User: The target is a bacterial pyridoxamine 5'-phosphate oxidase N-terminal domain-containing protein.

Target: MDDELPHWTHGTVCILATGGEGPHAIPVSTAVRTSETRIVLALGARRGSLRRLREDPRVALTVLAAGDVAFTAHGTAQVVADPLPGLDGVVGVEINVERVSSHKRPTFSIADGVAWGWADDEARERDAAVRSALLTL

Starting minibinder: NDLEGLSPRERRRLEREVRRAERRVRRLERLFERAARDPDLKRRNRGAFSQAEAFFEVFRQLARKGLPRQMLKILRYIEDVRDAAGIKE

The predicted pose of the binder on its target:
Amino acid sequence: MDDELPHWTHGTVCILATGGEGPHAIPVSTAVRTSETRIVLALGARRGSLRRLREDPRVALTVLAAGDVAFTAHGTAQVVADPLPGLDGVVGVEINVERVSSHKRPTFSIADGVAWGWADDEARERDAAVRSALLTL
Amino acid sequence: NDLEGLSPRERRRLEREVRRAERRVRRLERLFERAARDPDLKRRNRGAFSQAEAFFEVFRQLARKGLPRQMLKILRYIEDVRDAAGIKE
């Protein structure tokens, strides 16, 4: 039974899982829900996850976020911008969501996702630019 | 440049669409602000409210850059968020 793709708070750290050569997972903070079946995110051009999803597009994205958001989206990923406009070394990836598995249980709640911050204003501004570029795809 | 290659008629049409979108986004911002006064609705839709705020900021950035096609795309994303959160006109 498939659940609807939830919304999650902006900037939530999610876990992107890729396969290919074997299980591989990384944290990502740029994942944005753009429709019920679509997630976009950015990866550095040299990330192992990018190589893996080009070879085997099956991916999963696990989200644990404030407001008792706990789920995994399963789908297929593809590169939709290489590079993101105006952002060398950063690639835009689209996940076409095929199935959502809820992990919510009445026995726990999630007050917040992982606390995360940028080291300085330059990093924060670059992240904002990445996010703006992603949303134009 | 979103306007390159457009005829004068096409450019004027796009400009009208952008003006309508700017008005709609202002209304949506007020709608989300009013909806946020309901603590139960806000709690149940914390992700959607957060996402909408991010999209409003991106819309403003695109307007400053003069990127009308992308502004229209962001408006569609905001409308999807409003609908998902059950926020009515």
């Amino acid at each position: 039974m498939d659940d609807e793709l939830p919304h999650w708070t902006h900037g939530t750290v999610c876990i992107l899982a890729t396969g290919g050569e074997g299980p591989h997972a990384i944290p990502v903070s740029t994942a944005v829900r753009t429709s019920e079946t679509r997630i976009v995110l950015a990866l550095g051009a040299r990330r192992g996850s990018l190589r893996r999803l080009r070879e085997d597009p099956r991916v999963a994205l696990t989200v644990l976020a404030a407001g008792d958001v706990a789920f995994t989206a399963h789908g297929t990923a593809q590169v939709v911008a290489d590079p993101l406009p105006g952002l060398d070394g950063v690639v835009g990836v689209e996940i076409n969501v095929e199935r959502v598995s809820s992990h919510k249980r009445p026995t726990f709640s999630i007050a917040d996702g992982v606390a995360w911050g940028w080291a300085d204003d330059e990093a924060r501004e670059r992240d904002a630019a990445v996010r703006s570029a992603l949303l134009t795809l | 440049n979103d306007l390159e290659g457009l005829s004068p008629r096409e450019r004027r049409r796009l400009e009208r669409e952008v003006r309508r979108a700017e008005r709609r986004v202002r209304r949506l911002e007020r709608l989300f602000e009013r909806a946020a006064r309901d603590p139960d609705l806000k709690r149940r839709n914390r992700g959607a409210f957060s996402q909408a705020e991010a999209f409003f900021e991106v819309f403003r950035q695109l307007a400053r850059k003069g990127l009308p096609r992308q502004m229209l795309k962001i408006l569609r994303y905001i409308e999807d968020v409003r609908d998902a959160a059950g926020i009515k006109e």

Model: All structures and outcomes here are computed, not measured by experiment.

User: The first round mutates binder Leu41 to Ala and Arg60 to Lys. Neither residue steadily contacts the target. Does this mature affinity?

Model: No, predicted affinity erodes. No reliable pose emerges, and the contacts offer no explanation.

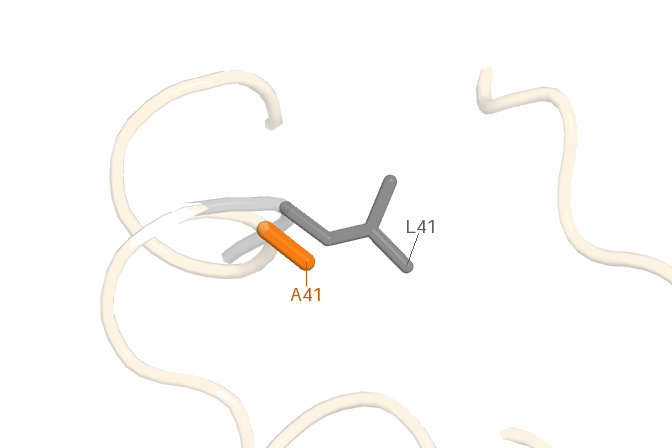
Leu41 to Ala, overlaid on the earlier pose, with the old side chain gray, the new orange, and target residues (blue elsewhere) too distant to draw. In every panel, a dashed line is a polar contact in that particular model; the text goes by what most predictions agree on, which may be fewer bonds.

User: What happens with Gln51 to Glu plus Tyr77 to Gln? Gln51 hydrogen-bonds to target His7 and Arg33's backbone; Tyr77 lies against target Thr34 and Leu135 and hydrogen-bonds to Arg38.

Model: Predicted affinity falls, and the pose is uncertain. Losing aromatic packing or glutamine's hydrogen-bond donor could be responsible.

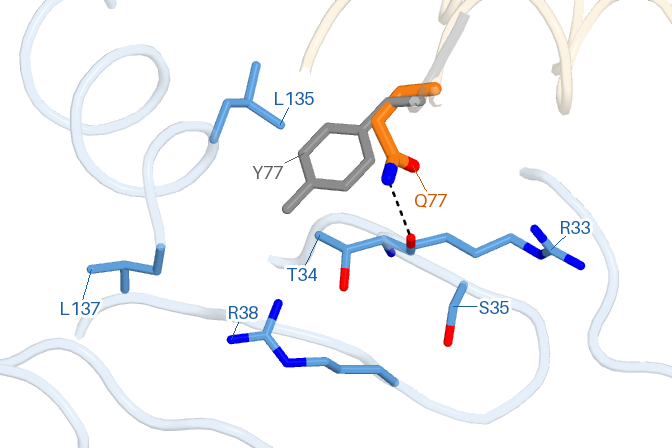
Tyr77 to Gln, with target Thr34, Arg38 and Leu135.

User: Can Gly47 to Ser with Lys73 to Asn out-bind the incumbent? Gly47 grazes target His7, Trp8 and Thr9; Lys73 rests against target Thr136 and Leu137, hydrogen-bonding to their backbones.

Model: No, it is predicted to fall short. There is no dependable pose, and either mutation could be the cause.

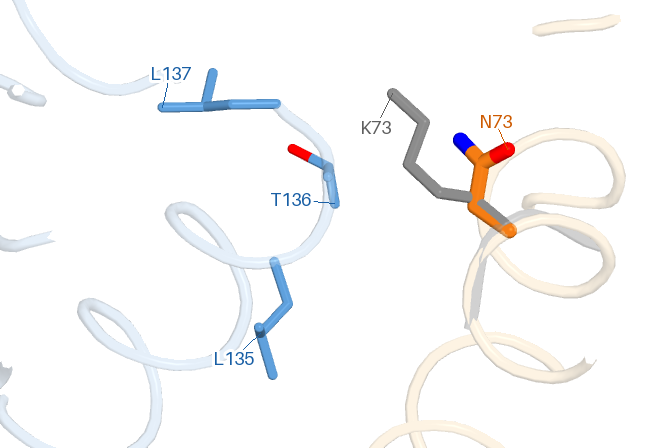
Lys73 to Asn, overlaid on the earlier pose beside target Thr136 and Leu137.

User: With only Lys73 to Ile, at that same contact, does binding go down?

Model: Yes, modelled binding goes down, leaving no clear pose. Isoleucine's side chain cannot donate hydrogen bonds, which probably matters here.

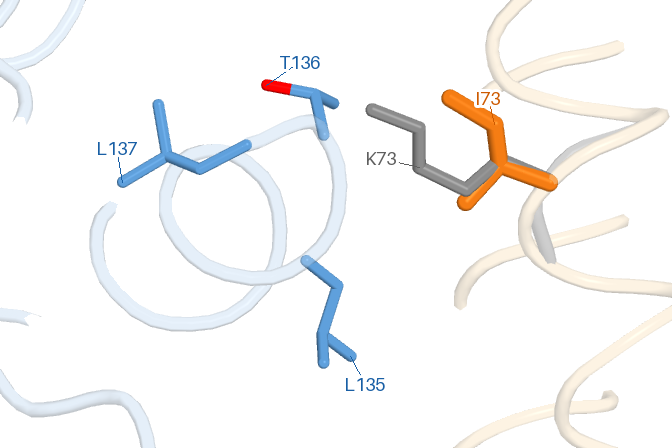
Lys73 to Ile, overlaid on the earlier pose beside target Thr136 and Leu137.

User: What is your verdict on Phe55 to Arg? The ring sits against target Val32 and Leu135.

Model: Favorable; predicted binding rises sharply, making this the incumbent. Arg55 still touches Leu135 and hydrogen-bonds to target Arg33's backbone, suggesting the site suits a long chain with a donor tip. Binder Gln51 gains packing with target His7 and a bond to Trp8's backbone, and binder Asp80 bonds to His7. Binder Ala48 leaves His7, and Lys73 loses its bond to target Leu137.

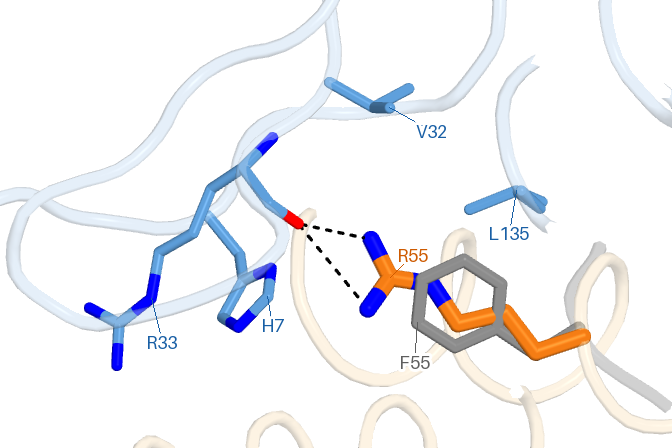
Phe55 to Arg, with target His7, Val32, Arg33 and Leu135.

User: What would you expect from Leu41 to Ala alone, in helix 2, without steady target contact?

Model: Expect much weaker binding. Ala41 also stays off the target, while binder Val58 and Asp80 lose contact with target Ser132 and Ser35, respectively. Leucine may support the binder's fold.

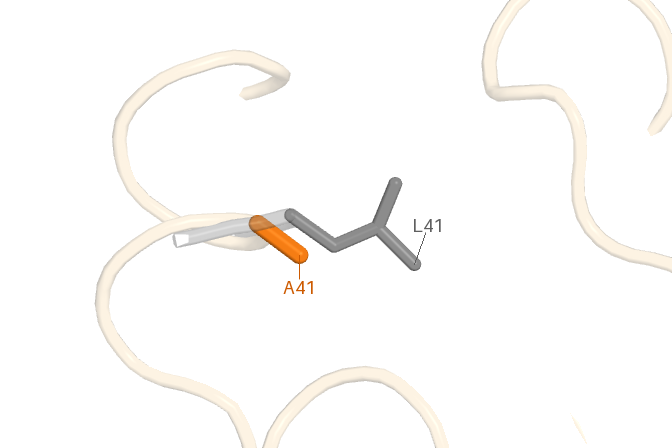
Leu41 to Ala, with no target residue close enough to draw.

User: Would Arg60 to Lys with Ile74 to Val mature affinity? Arg60 has no steady target partner; Ile74 touches target Leu135.

Model: Yes, predicted affinity improves, and both mutations join the incumbent. Val74 still touches Leu135 and Lys60 remains unengaged, so the contacts neither explain the gain nor show which mutation earns it.

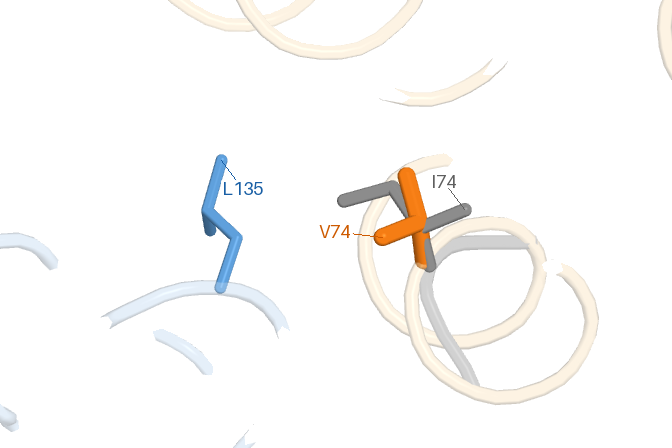
Ile74 to Val, with target Leu135.

User: Arg55 bonds to target Arg33's backbone and touches Leu135. What happens to affinity with Arg55 to Glu?

Model: Computed affinity falls steeply. The binder adopts another pose, with Glu55 hydrogen-bonding to target Thr9 and His10's backbone. Glutamate presumably cannot replace arginine as a donor.

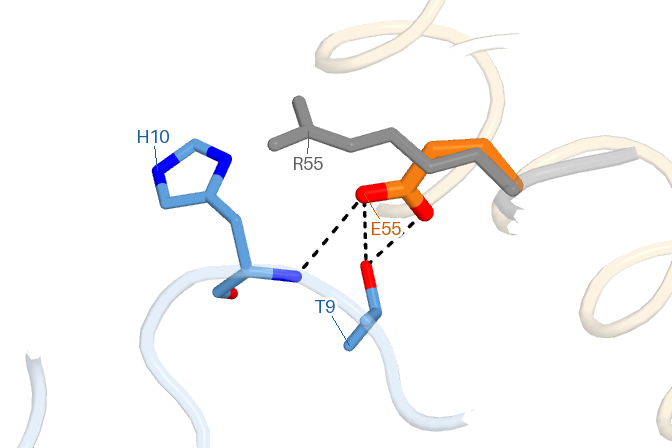
Arg55 to Glu, with the old binder overlaid on the new pose beside target Thr9 and His10.

User: Val81, in helix 4, leans on target His7. Can Val81 to Ala beat the incumbent?

Model: No, it is predicted to fall far short. Alanine only brushes His7, which loses packing with binder Gln51 but gains it with Ala48. A methyl group seems too small here.

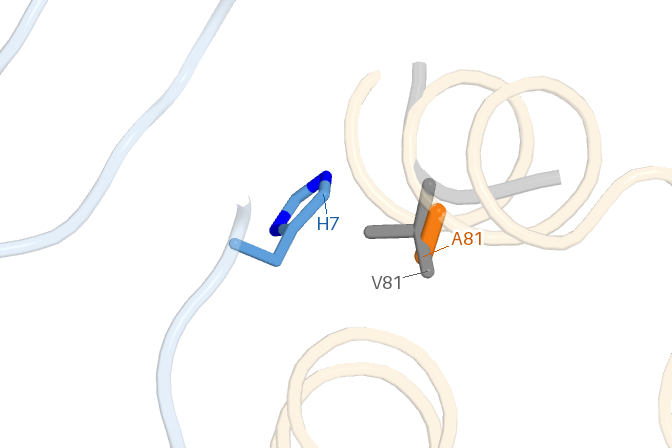
Val81 to Ala, with target His7.

User: Does binding drop after Arg46 to Met plus Gly47 to Ala? Arg46 contacts target Gly67, and Gly47 skims target His7, Trp8 and Thr9.

Model: Yes, predicted binding drops greatly. Met46 meets target Thr9 and Ala66, Ala47 presses against the residues glycine skimmed, and binder Ala84 reaches target His7. However, binder Arg55 and Val74 lose target Leu135, and binder Tyr77 loses its bond to target Arg38. New packing at one end may lever the other away.

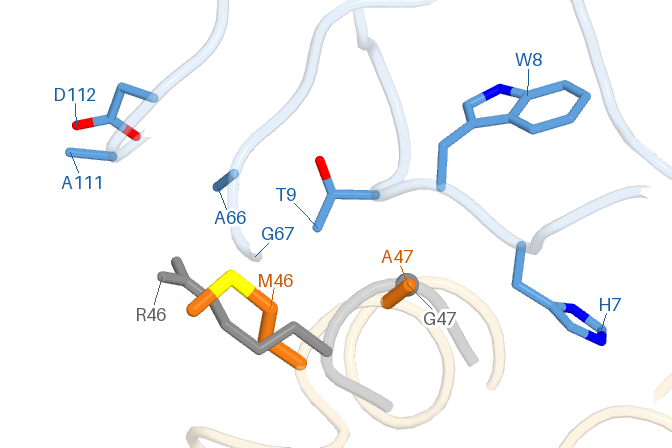
Arg46 to Met and Gly47 to Ala, with target His7, Trp8, Thr9, Ala66 and Gly67.

User: How would you judge Lys73 to Glu? Lysine now bonds to target Thr136's backbone and touches Thr136 and Leu137.

Model: Unfavorable; modelled binding plunges, with no trustworthy pose. Leu137 ends the target chain, so its terminal carboxylate may repel glutamate.

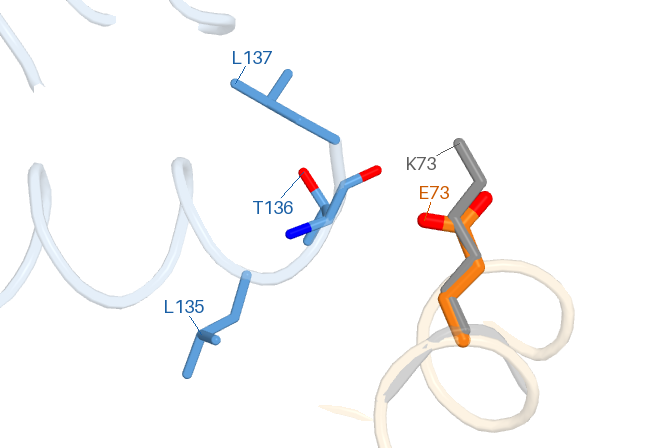
Lys73 to Glu, overlaid on the earlier pose beside target Thr136 and Leu137.

User: What should I expect from Asp80 to Arg? Aspartate hydrogen-bonds to target His7, forms a salt bridge with Arg33 and touches Ser35.

Model: Expect far weaker binding. The pose is unresolved, but reversing the charge probably turns the salt bridge into repulsion.

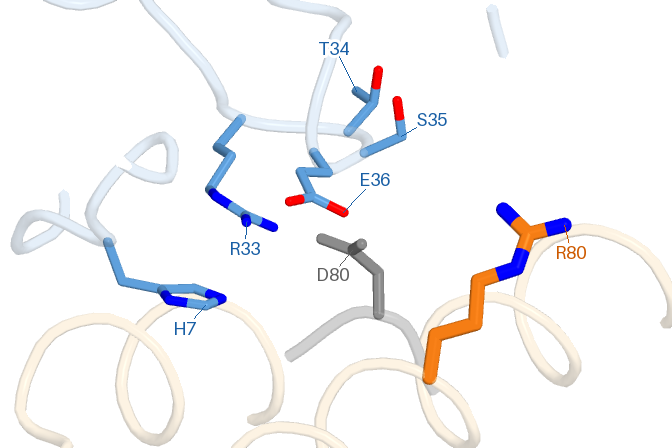
Asp80 to Arg, with target His7, Arg33 and Ser35.

User: Is Asp80 to Leu with Val81 to Asn affinity-maturing? This round replaces the same aspartate and the valine against target His7.

Model: No, predicted affinity erodes severely, without a settled pose. Losing the salt bridge, the nonpolar packing or both could explain it.

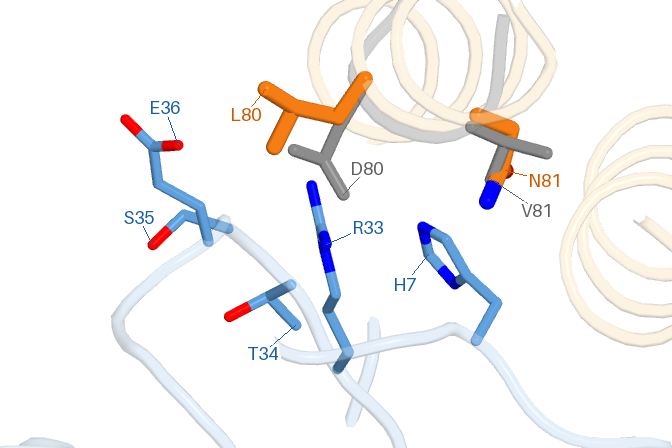
Asp80 to Leu and Val81 to Asn, overlaid on the earlier pose beside target His7 and Arg33.

User: What happens with Ser50 to Leu plus Gln70 to Lys? Ser50 touches target Thr9 and bonds to His10's backbone; Gln70 touches target Thr136.

Model: Computed affinity falls heavily, and the binder cannot be placed confidently. Leucine may crowd serine's site and forfeit its bond, though the mutations' effects cannot be separated.

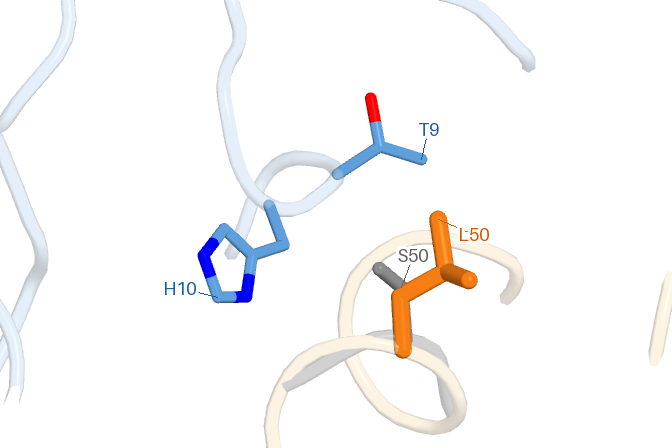
Ser50 to Leu, overlaid on the earlier pose beside target Thr9 and His10.

User: Can Val81 to Thr, at the contact with target His7, out-bind the incumbent?

Model: No, its predicted binding is much weaker. Threonine keeps that contact, but binder Arg55 and Val74 lose target Leu135. Since its shape resembles valine's, polarity may be the problem.

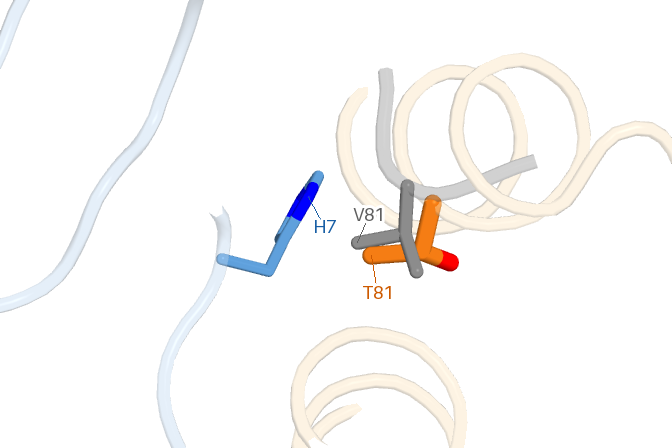
Val81 to Thr, with target His7.

User: Does binding go down after Lys73 to Arg, where lysine holds target Thr136 and Leu137?

Model: No, predicted binding stays about level, and the incumbent keeps lysine. Arginine makes the same contacts, suggesting that a long, positive donor is what counts.

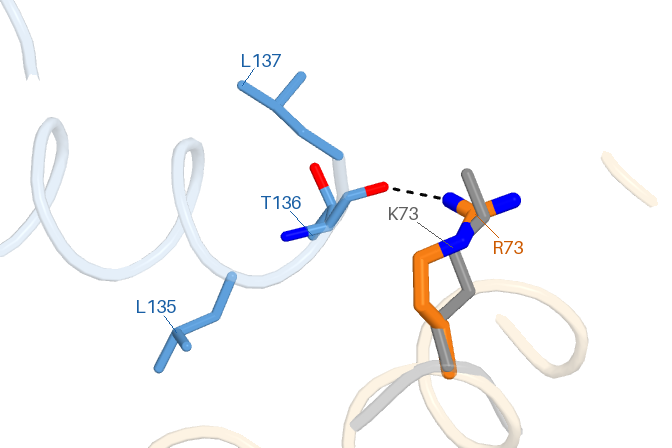
Lys73 to Arg, with target Thr136 and Leu137.

User: Which design comes out best?

Model: The one carrying Phe55 to Arg, Arg60 to Lys and Ile74 to Val. It is predicted to bind far better than the start, with a confidently modelled interface.

Final minibinder: NDLEGLSPRERRRLEREVRRAERRVRRLERLFERAARDPDLKRRNRGAFSQAEARFEVFKQLARKGLPRQMLKVLRYIEDVRDAAGIKE

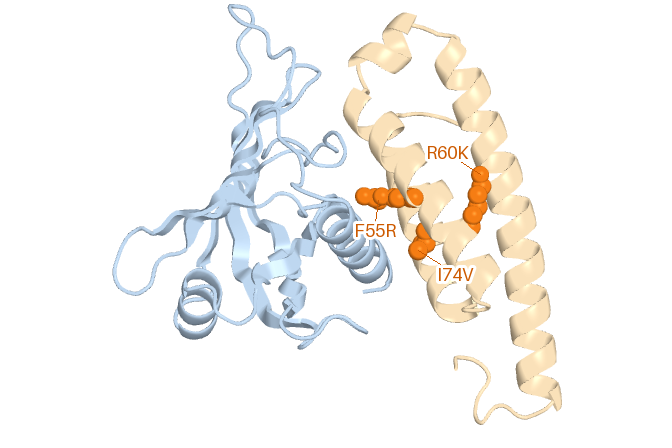
The final complex, with the target pale blue, the binder pale orange and the mutated side chains as orange spheres.

User: What does this target want from a binder?

Model: The predictions favor an interface carried by helices 3 and 4. They prefer arginine at binder position 55 for target Arg33's backbone, lysine or arginine at 73 for the target's C-terminus, aspartate at 80 for target Arg33 and His7, and nonpolar valine at 81 against His7. Binder Arg55, Val58, Val74 and Tyr77 cover target Leu135.

They also favor keeping binder Arg46, Gly47, Ser50, Gln51, Gln70 and Tyr77, though that evidence comes only from paired mutations. They argue against acids at 55 or 73, neutral residues at 73, positive charge at 80, smaller or polar residues at 81, and trimming binder Leu41, even though it lies outside the interface.